# Designing a Minibinder for a Bacterial Dabb Family Protein

Our target is a bacterial Dabb family protein: MLAEIGRSRITARADPLGSPAMVRHILLLQQRPDATAEEIDACRDGLASLVGPIPGLLDCHWGANVAPVERRDGFTHGFSMDFTDRASLEAYGPHPQHRVVAAKVRATFERVVVFDFEL

Our starting minibinder is: GEEEKRRRKARLIEGYLGLFVEALREGLTRRAVERLERRVRAHARAEGLSEARARRIIRLMRAVIEDRRDYRTGAEETLALLRDALARSDSVQ

Modelled complex:
């Protein structure tokens, strides 16, 4: 399991000639108690729509939490995004299209945890 | 039909933006934001929107206020972001 996780993106890792490492950007999200399915789906669709227009954003994977309830710590949803390098992730934050979607996420989810790591 | 829905949504968005502009001119202080929230609820109620929809609009406005703080954006950029967010929201109607 751990070895497979460490090797899942071998083709996307930095090469020995000094290319920057890819970054995986992970968010865990806890929905507001009165968030509607429509609001949650709009966040999912909005995040997915950022793949293409935003340079260096390679993919986005979204899902409802399927872990046993006692392991969820209240998080209801999550997503991951892979970026070409740290610079691409840093440019993503202030990107206008991301900020519109981020505002909807902030309006729909009451708690967010971010975990970023290099591949 | 669909054209009438689009015109109503556009009118509602302009109303919310006008209220937000007034709060922005007051400096988005705690008092200004509290007054904004009351005005948004009143505007939504006058247009027949539920309290739940008014709450969602208010949450969106608060998120935009946070974005402005985070990125130190000017008034025009802040309003453009709110307009975009409202246009994409089903809660406006």
């Amino acid at each position: 399991m751990l070895a497979e996780i460490g090797r899942s993106r071998i083709t996307a890792r930095a090469d020995p000639l000094g290319s920057p490492a890819m970054v995986r950007h992970i968010l865990l999200l806890q929905q507001r108690p009165d968030a509607t399915a429509e609001e949650i789906d709009a966040c999912r669709d909005g995040l997915a729509s950022l793949v293409g227009p935003i340079p260096g954003l390679l993919d986005c994977h979204w899902g409802a939490n399927v872990a046993p309830v006692e392991r969820r710590d209240g998080f209801t949803h999550g997503f991951s995004m892979d970026f070409t390098d740290r610079a691409s992730l840093e440019a993503y934050g202030p990107h206008p299209q991301h900020r519109v979607v981020a505002a909807k996420v902030r309006a729909t989810f009451e708690r967010v945890v971010v975990f970023d790591f290099e591949l | 039909g669909e054209e009438e829905k689009r015109r109503r949504k556009a009118r509602l968005i302009e109303g919310y933006l006008g209220l937000f502009v007034e709060a922005l001119r007051e400096g988005l202080t705690r008092r200004a934001v509290e007054r904004l929230e009351r005005r948004v609820r009143a505007h939504a109620r006058a247009e027949g929107l539920s309290e739940a929809r008014a709450r969602r609009i208010i949450r969106l406005m608060r998120a935009v206020i946070e974005d402005r703080r985070d990125y130190r954006t000017g008034a025009e950029e802040t309003l453009a972001l709110l307009r975009d967010a409202l246009a994409r929201s089903d809660s406006v109607q």

Every structure and binding effect we discuss is a computed estimate that would need testing in the laboratory.

## Along the binder's third helix

Now, when it comes to p.Tyr71Arg, predicted binding gets much worse. The binder's tyrosine rests against target Gly93, Pro94 and Arg99 and hydrogen-bonds to the Gly93 backbone. Arginine gives up the ring and brings a positive charge toward target Arg99, which may explain why the variant cannot be placed reliably. The starting sequence remains our working design.

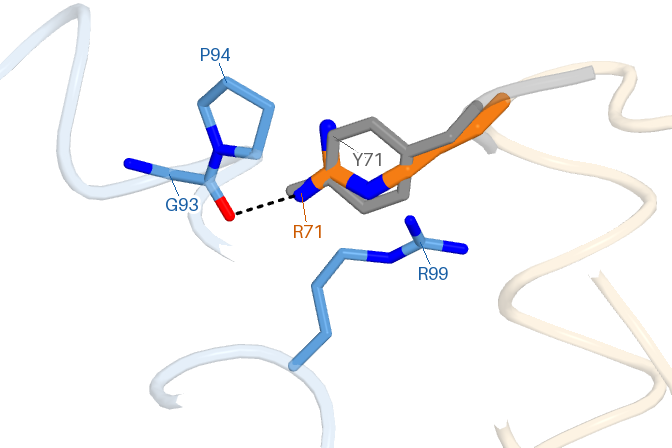
Position 71 in p.Tyr71Arg, with the old side chain gray, the new one orange, and target Gly93, Pro94 and Arg99 blue. The close-ups each come from a single predicted structure, whose polar contacts are dashed; the text goes by what most predictions agree on, which may be fewer bonds.

Together, p.Ala63Lys and p.Glu66Asp likely disfavor complex formation strongly. Binder Ala63 sits against target Ala103 and Arg106, while Glu66 forms a salt bridge with that arginine. Lysine adds bulk and like charge, and aspartate shortens the acid's reach. No dependable arrangement emerges, and either mutation could be responsible.

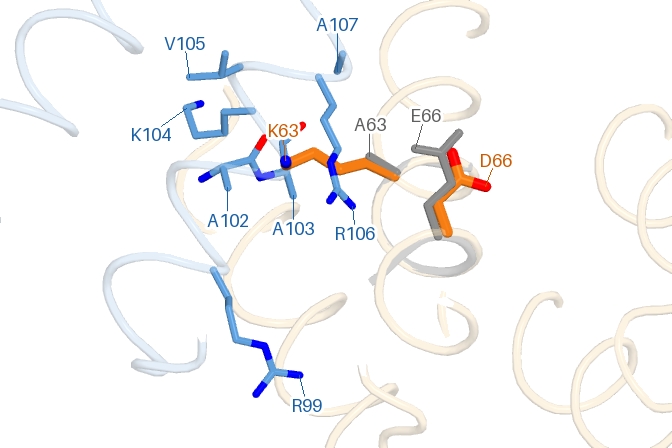
The p.Ala63Lys and p.Glu66Asp variant laid onto the earlier pose, near target Ala103, Arg106 and Ala107.

With the working design as the baseline, p.Asp70Gly sharply lowers predicted affinity. The modelled complex becomes uncertain. We lose the aspartate's salt bridge with target Arg106, and glycine's flexibility may also loosen the binder's helix.

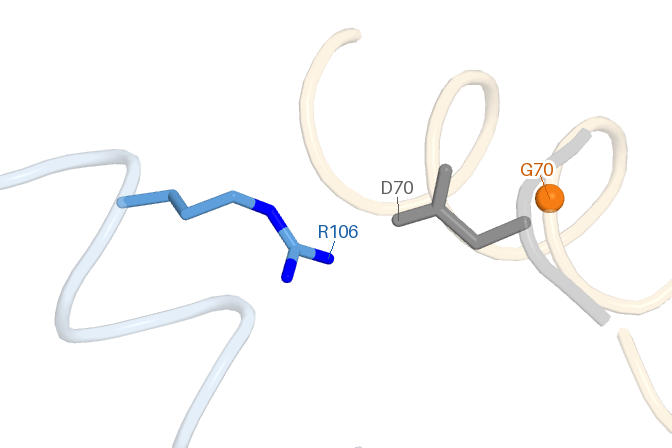
The p.Asp70Gly mutation beside target Arg106.

Here's the takeaway for p.Val64Leu with p.Glu66Arg: predicted binding holds about steady. Leucine settles against target Ala103, which valine only grazed, and binder Leu81 picks up target Pro96. Arginine lies against target Arg106 despite their like charges. Binder positions 66 and 70 both lose their salt bridges to it, and binder Arg88 leaves target Val100.

Gains may offset losses, but notice that the Asp70 bridge can go without a net cost, so glycine probably did more than remove a charge. We keep neither mutation.

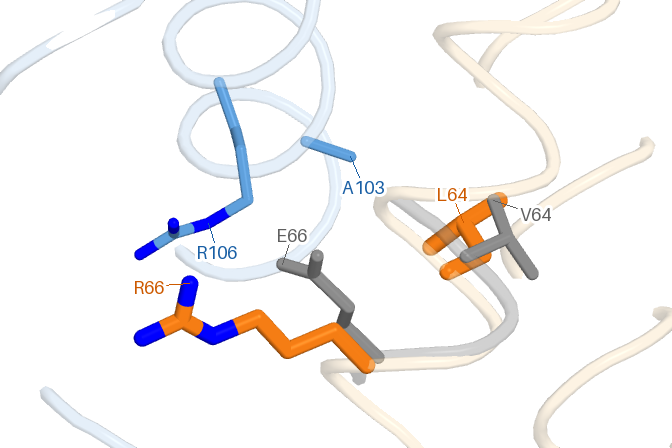
The p.Val64Leu and p.Glu66Arg mutations with target Ala103 and Arg106.

## Around the target's Glu39 and Ala107

Binding with p.Asp90Pro is predicted to improve. The aspartate, in the binder's tail loop, has no lasting contact, whereas proline nestles against target Glu38 and Glu39. Binder Ser91 gains a hydrogen bond to target Glu39, and binder Arg56 gains one to the target's Asp34 backbone, although binder Arg88 slips off target Val100. Proline plausibly stiffens the loop while removing a negative charge near an acidic patch. This variant becomes the working design.

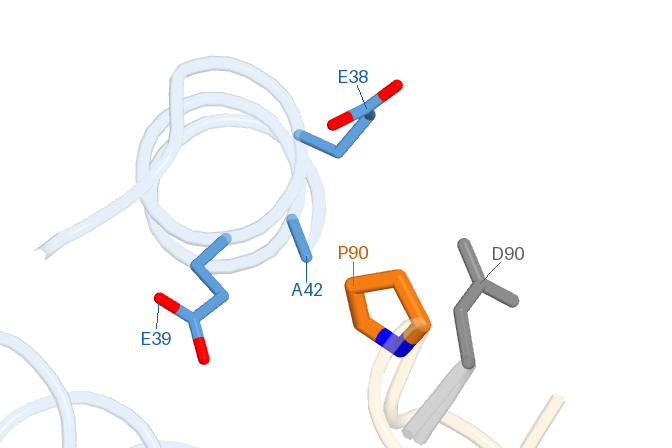
The p.Asp90Pro mutation with target Glu38, Glu39 and Ala42.

Now, when it comes to p.Ala63Leu, modelled binding gets far worse. Alanine fits against target Ala103 and Arg106, but with leucine we get no trustworthy placement. This mutation stands alone and adds no charge, suggesting that there is simply too little room. The earlier lysine fits that reading.

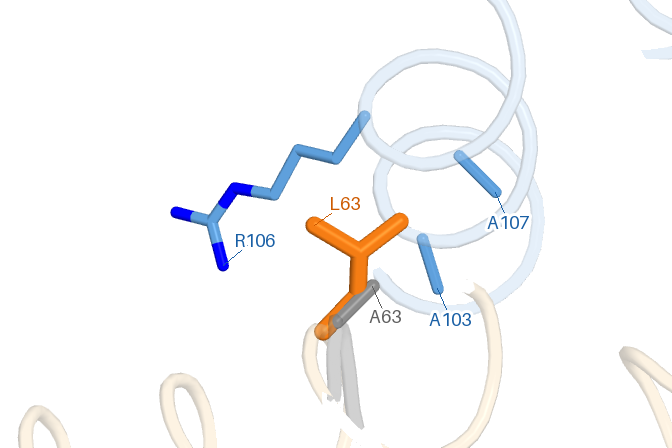
The p.Ala63Leu variant laid onto the earlier pose, with target Ala103, Arg106 and Ala107.

The mutation p.Arg56Gln likely favors complex formation, and by a wide margin. Arginine has a salt bridge with target Glu39 and a hydrogen bond to the target's Asp34 backbone. Glutamine gives these up but stays against Glu39, touches target Ala107 and hydrogen-bonds to target Thr108.

Elsewhere, binder Leu81 reaches target Val100, binder Arg88 bonds to target Lys104 through a backbone hydrogen bond, and binder Ser89 hydrogen-bonds to target Glu39. A shorter, neutral amide apparently lets the whole surface seat better. We carry Gln56 forward.

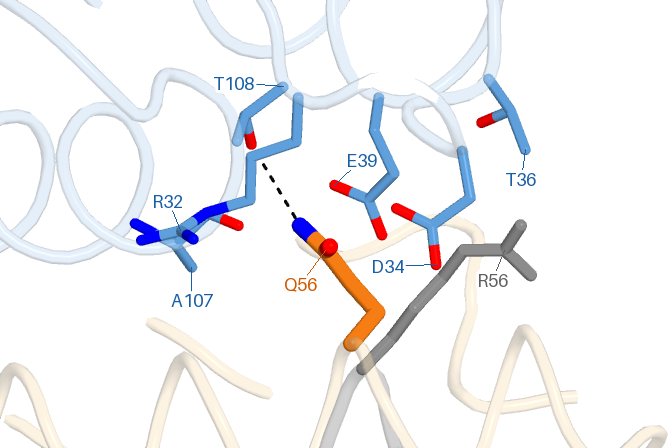
The p.Arg56Gln mutation among target Arg32, Asp34, Glu39, Ala107 and Thr108.

## The third and fourth helices and the tail loop

Against this working design, p.Tyr71Asp with p.Ser89Tyr greatly lowers predicted affinity. Aspartate could complement target Arg99, but cannot cover target Pro94 as the ring does. At binder position 89, a bulky ring replaces the serine that bonds to target Glu39. The variant has no convincing bound arrangement, and we cannot separate the two effects.

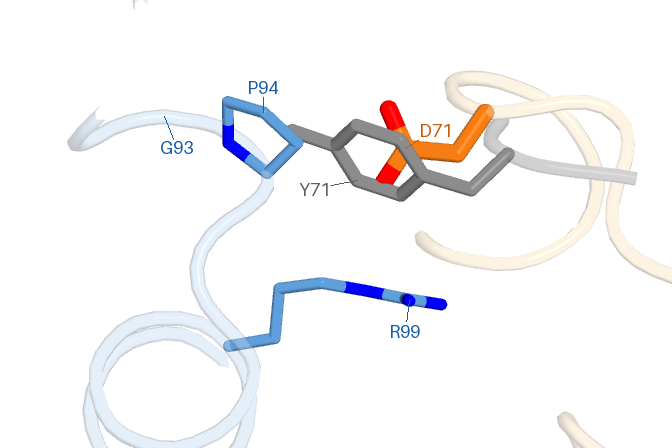
The p.Tyr71Asp mutation with target Gly93, Pro94 and Arg99.

Here's the takeaway for p.Leu81Val: computed binding deteriorates badly. Both side chains touch target Arg99 and Val100, so the local contacts don't explain it. Farther off, binder Arg55 loses its salt bridge with target Asp34, and binder Gln56 loses target Ala107 and Thr108. Perhaps valine, shorter and less suited to a helix, changes how the binder sits.

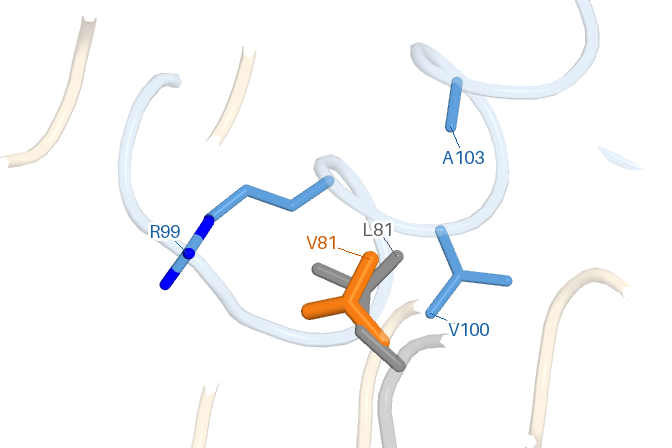
The p.Leu81Val mutation with target Arg99, Val100 and Ala103.

Binding with p.Gln56Glu and p.Ser91Asn is expected to worsen severely. Binder Gln56 and Ser91 both contact target Glu39, the serine through hydrogen bonds, and the new complex cannot be modelled with assurance. Glutamate may be repelled by Glu39, or asparagine may spoil the loop's bonding geometry.

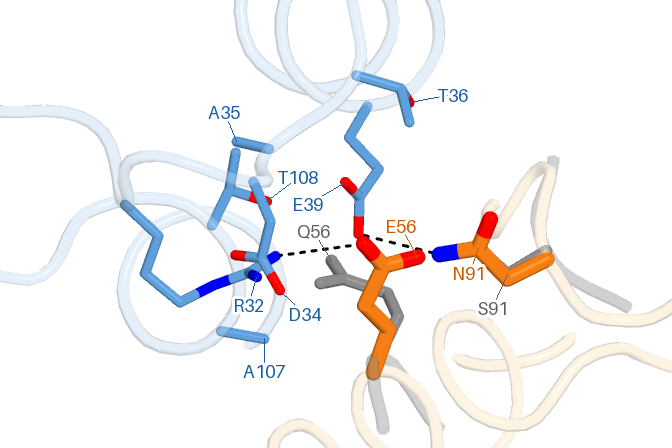
The p.Gln56Glu and p.Ser91Asn mutations near target Asp34, Glu39, Ala107 and Thr108.

Now, when it comes to p.Gln56Tyr with p.Ala85Tyr, predicted binding gets much worse. Binder Tyr56 keeps target Glu39 but loses Ala107 and Thr108. Binder Ala85 only brushes target Val100 and Lys104, and its replacement finds no stable partner.

The binder shifts. Its Asp67 takes over the salt bridge to target Arg106 from its Asp70, its Leu60 leaves target Ala103, and its Tyr71 loses the bond to target Gly93. Either new ring may be too bulky.

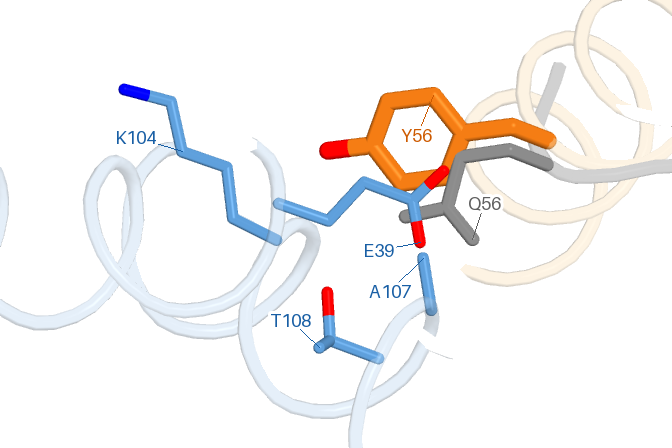
The p.Gln56Tyr mutation with target Glu39, Lys104, Ala107 and Thr108.

The mutation p.Arg59Trp likely disfavors complex formation heavily. Arginine lies against target Arg32 and Ala107 and forms a salt bridge with target Asp34. Tryptophan removes the like-charge pairing with Arg32, yet leaves the binder's position unresolved. Its broad, rigid ring probably fits poorly where a slender chain lay.

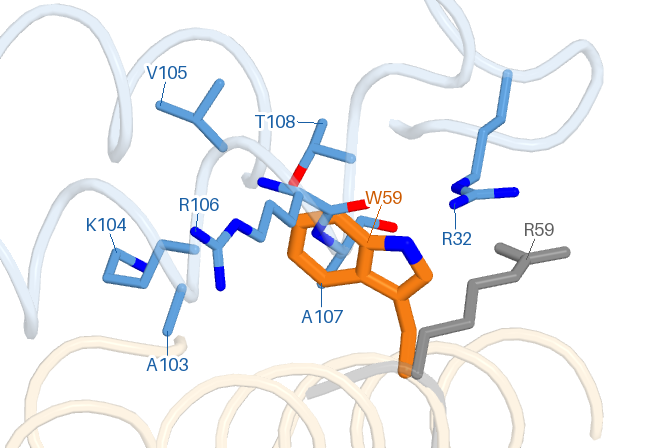
The p.Arg59Trp variant laid onto the earlier pose, near target Arg32, Arg106, Ala107 and Thr108.

Relative to the working design, p.Arg88Gln with p.Ser89Lys lowers predicted affinity steeply. Binder Arg88 lies along target Lys104, with a backbone hydrogen bond, while glutamine only skims that area. Lysine looks like a partner for target Glu39, but makes no persistent contact where serine had a hydrogen bond. Binder Pro90 also loses Glu39, and binder Gln56 loses target Ala107 and Thr108. These contacts seem to depend on one another.

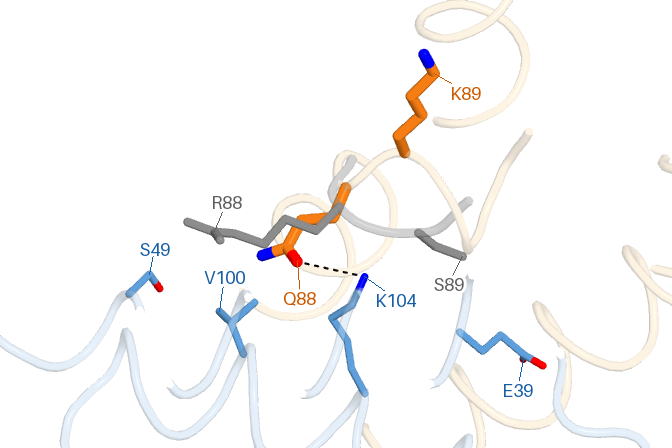
The p.Arg88Gln and p.Ser89Lys mutations with target Glu39, Val100 and Lys104.

## The binder's amino terminus

Here's the takeaway for p.Gly1Ser: predicted binding holds roughly steady. Neither residue stays in contact with the target, so the added hydroxyl presumably has nothing to bind. We keep glycine.

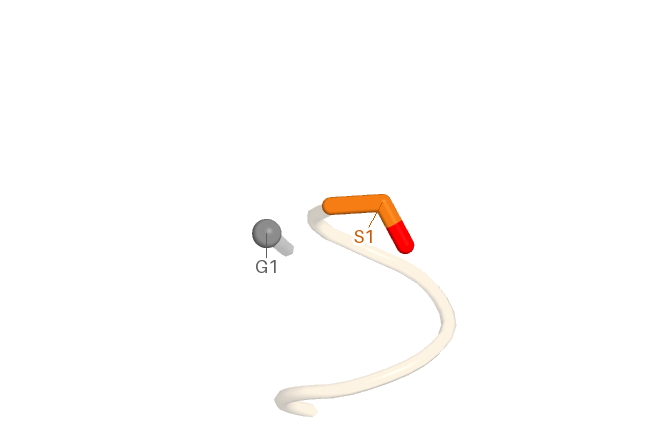
The p.Gly1Ser mutation, with no target residue close enough to draw.

Binding with p.Glu4Arg is expected to hold about level. This reverses a charge on the binder's first helix, but neither side chain engages the target. The working design is unchanged.

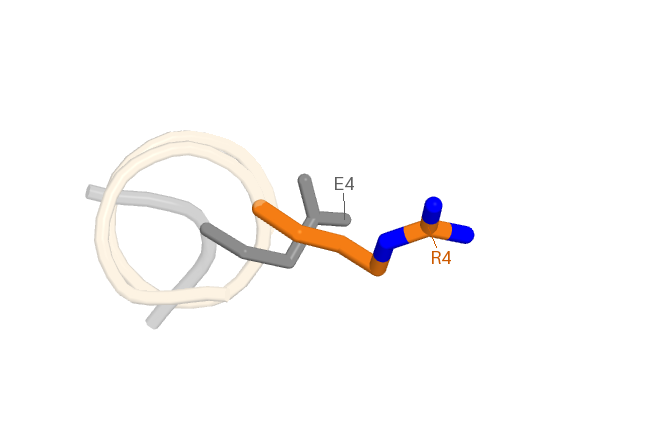
The p.Glu4Arg mutation, with no target residue near enough to show.

## Facing the target's Arg32, Glu39 and Arg99

Now, when it comes to p.Arg59Met with p.Arg72Glu, predicted binding gets better. Methionine keeps the packing against target Arg32 and Ala107, shedding both the like charge and the salt bridge with target Asp34. Binder Gln56 gains a hydrogen bond to target Arg32, though binder Arg55 now brings its own positive charge close.

A neutral, flexible chain plausibly fits where tryptophan could not. Binder position 72 has no steady contact before or after, but the pairing prevents us from crediting methionine alone. Both mutations join the working design.

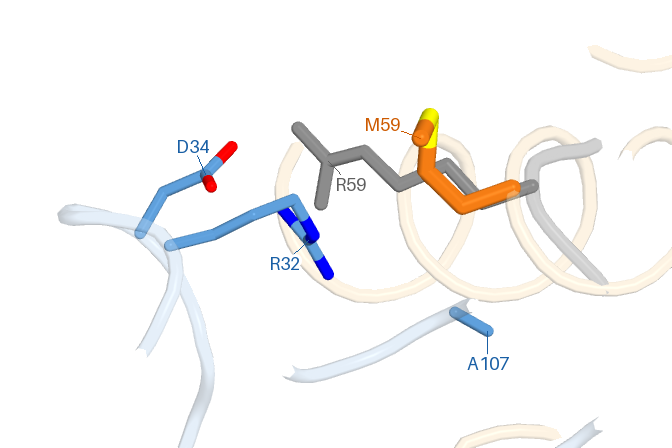
The p.Arg59Met mutation with target Arg32, Asp34 and Ala107.

The mutation p.Tyr71Pro likely disfavors complex formation strongly. No reliable placement remains. Proline may distort the helix, and, like arginine and aspartate, it lacks the aromatic ring that covers target Pro94 and Arg99 and the hydroxyl suited to bonding with target Gly93.

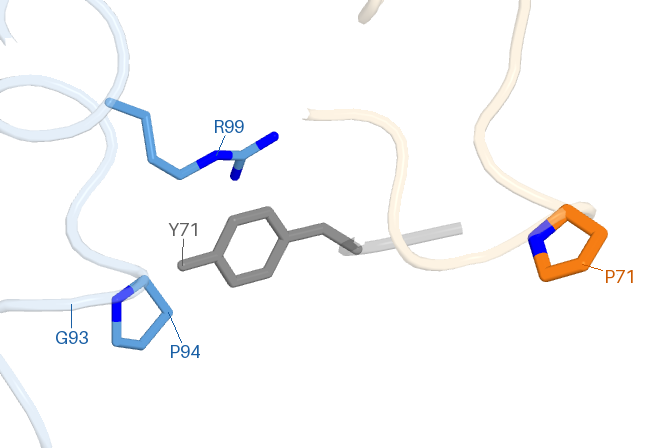
The p.Tyr71Pro variant laid onto the earlier pose, with target Gly93, Pro94 and Arg99.

With the working design as the baseline, p.Glu66Asp with p.Pro90His greatly lowers computed affinity. By now binder Glu66 makes only glancing contact with target Arg106, and aspartate loses that. Proline lies against target Glu38, Glu39 and Ala42, whereas histidine keeps only Glu38. Binder Gln56 loses its bonds to target Arg32 and Thr108, and binder Arg88 stops packing against target Lys104. A loosened loop is a reasonable suspect, though neither mutation is isolated.

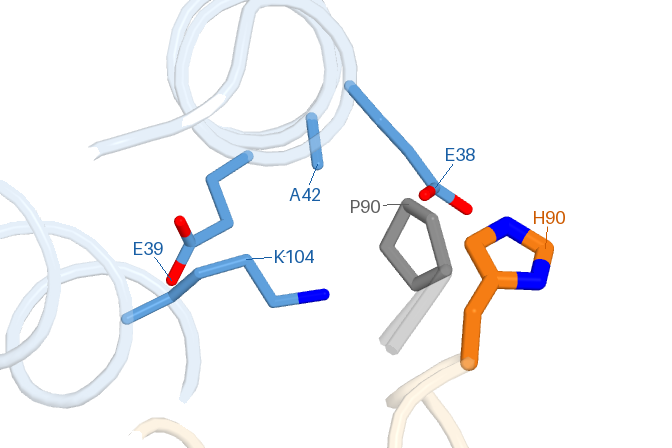
The p.Pro90His mutation with target Glu38, Glu39, Ala42 and Lys104.

Here's the takeaway for p.Asp67Trp with p.Glu77Trp: predicted binding deteriorates drastically. Both binder acids form salt bridges with target Arg99. Tryptophans replace that charge pairing with bulk, and the complex becomes too uncertain to describe. We cannot say which loss matters more.

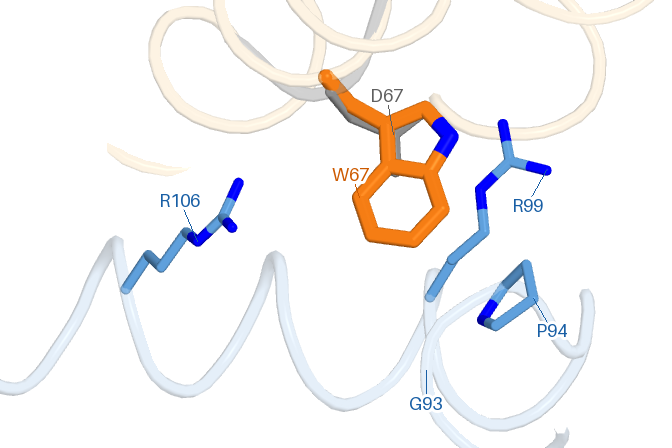
The p.Asp67Trp mutation, laid onto the earlier pose, with target Gly93, Pro94, Arg99 and Arg106.

## What this target asks of a binder

Our best design carries p.Arg56Gln, p.Arg59Met, p.Arg72Glu and p.Asp90Pro. It is predicted to bind far better than the starting design, with a confidently modelled interface.

Its sequence is: GEEEKRRRKARLIEGYLGLFVEALREGLTRRAVERLERRVRAHARAEGLSEARARQIIMLMRAVIEDRRDYETGAEETLALLRDALARSPSVQ

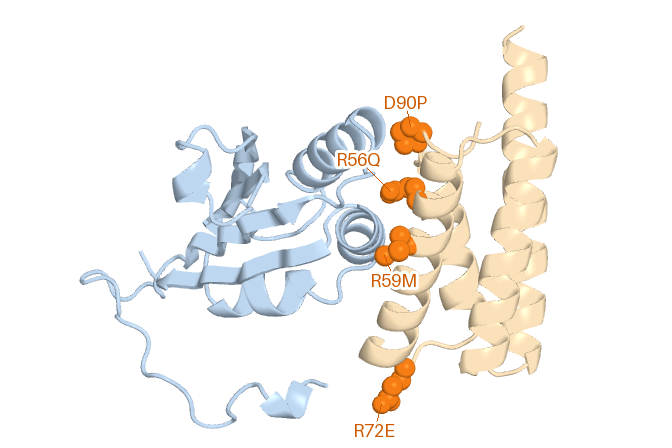
The final complex, with the target pale blue, the binder pale orange, and side chains that differ from the start as orange spheres.

So what do the predictions favor? Along the target's helix from Arg99 to Thr108, they favor close nonpolar packing from binder Leu60, Leu81 and a small Ala63. Acids at binder positions 67 and 77 meet target Arg99, Asp70 meets target Arg106, and Tyr71 supplies a ring and a hydrogen bond at target Pro94 and Gly93.

Near target Arg32, Ala107 and Thr108, they favor slender, neutral side chains: glutamine at binder position 56 and probably methionine at 59. Binder Arg88 lies against target Lys104, and the Ser89, Pro90 and Ser91 loop meets the acidic patch at target Glu38 and Glu39 with small hydrogen-bonding groups and a rigid ring.

The predictions argue against extra bulk at binder positions 59 and 63, glycine at 70, valine at 81, and replacing Tyr71. They also caution against choosing by charge alone, since both mutations that remove an interface arginine's salt bridge while keeping a slender, neutral chain end up in the best design.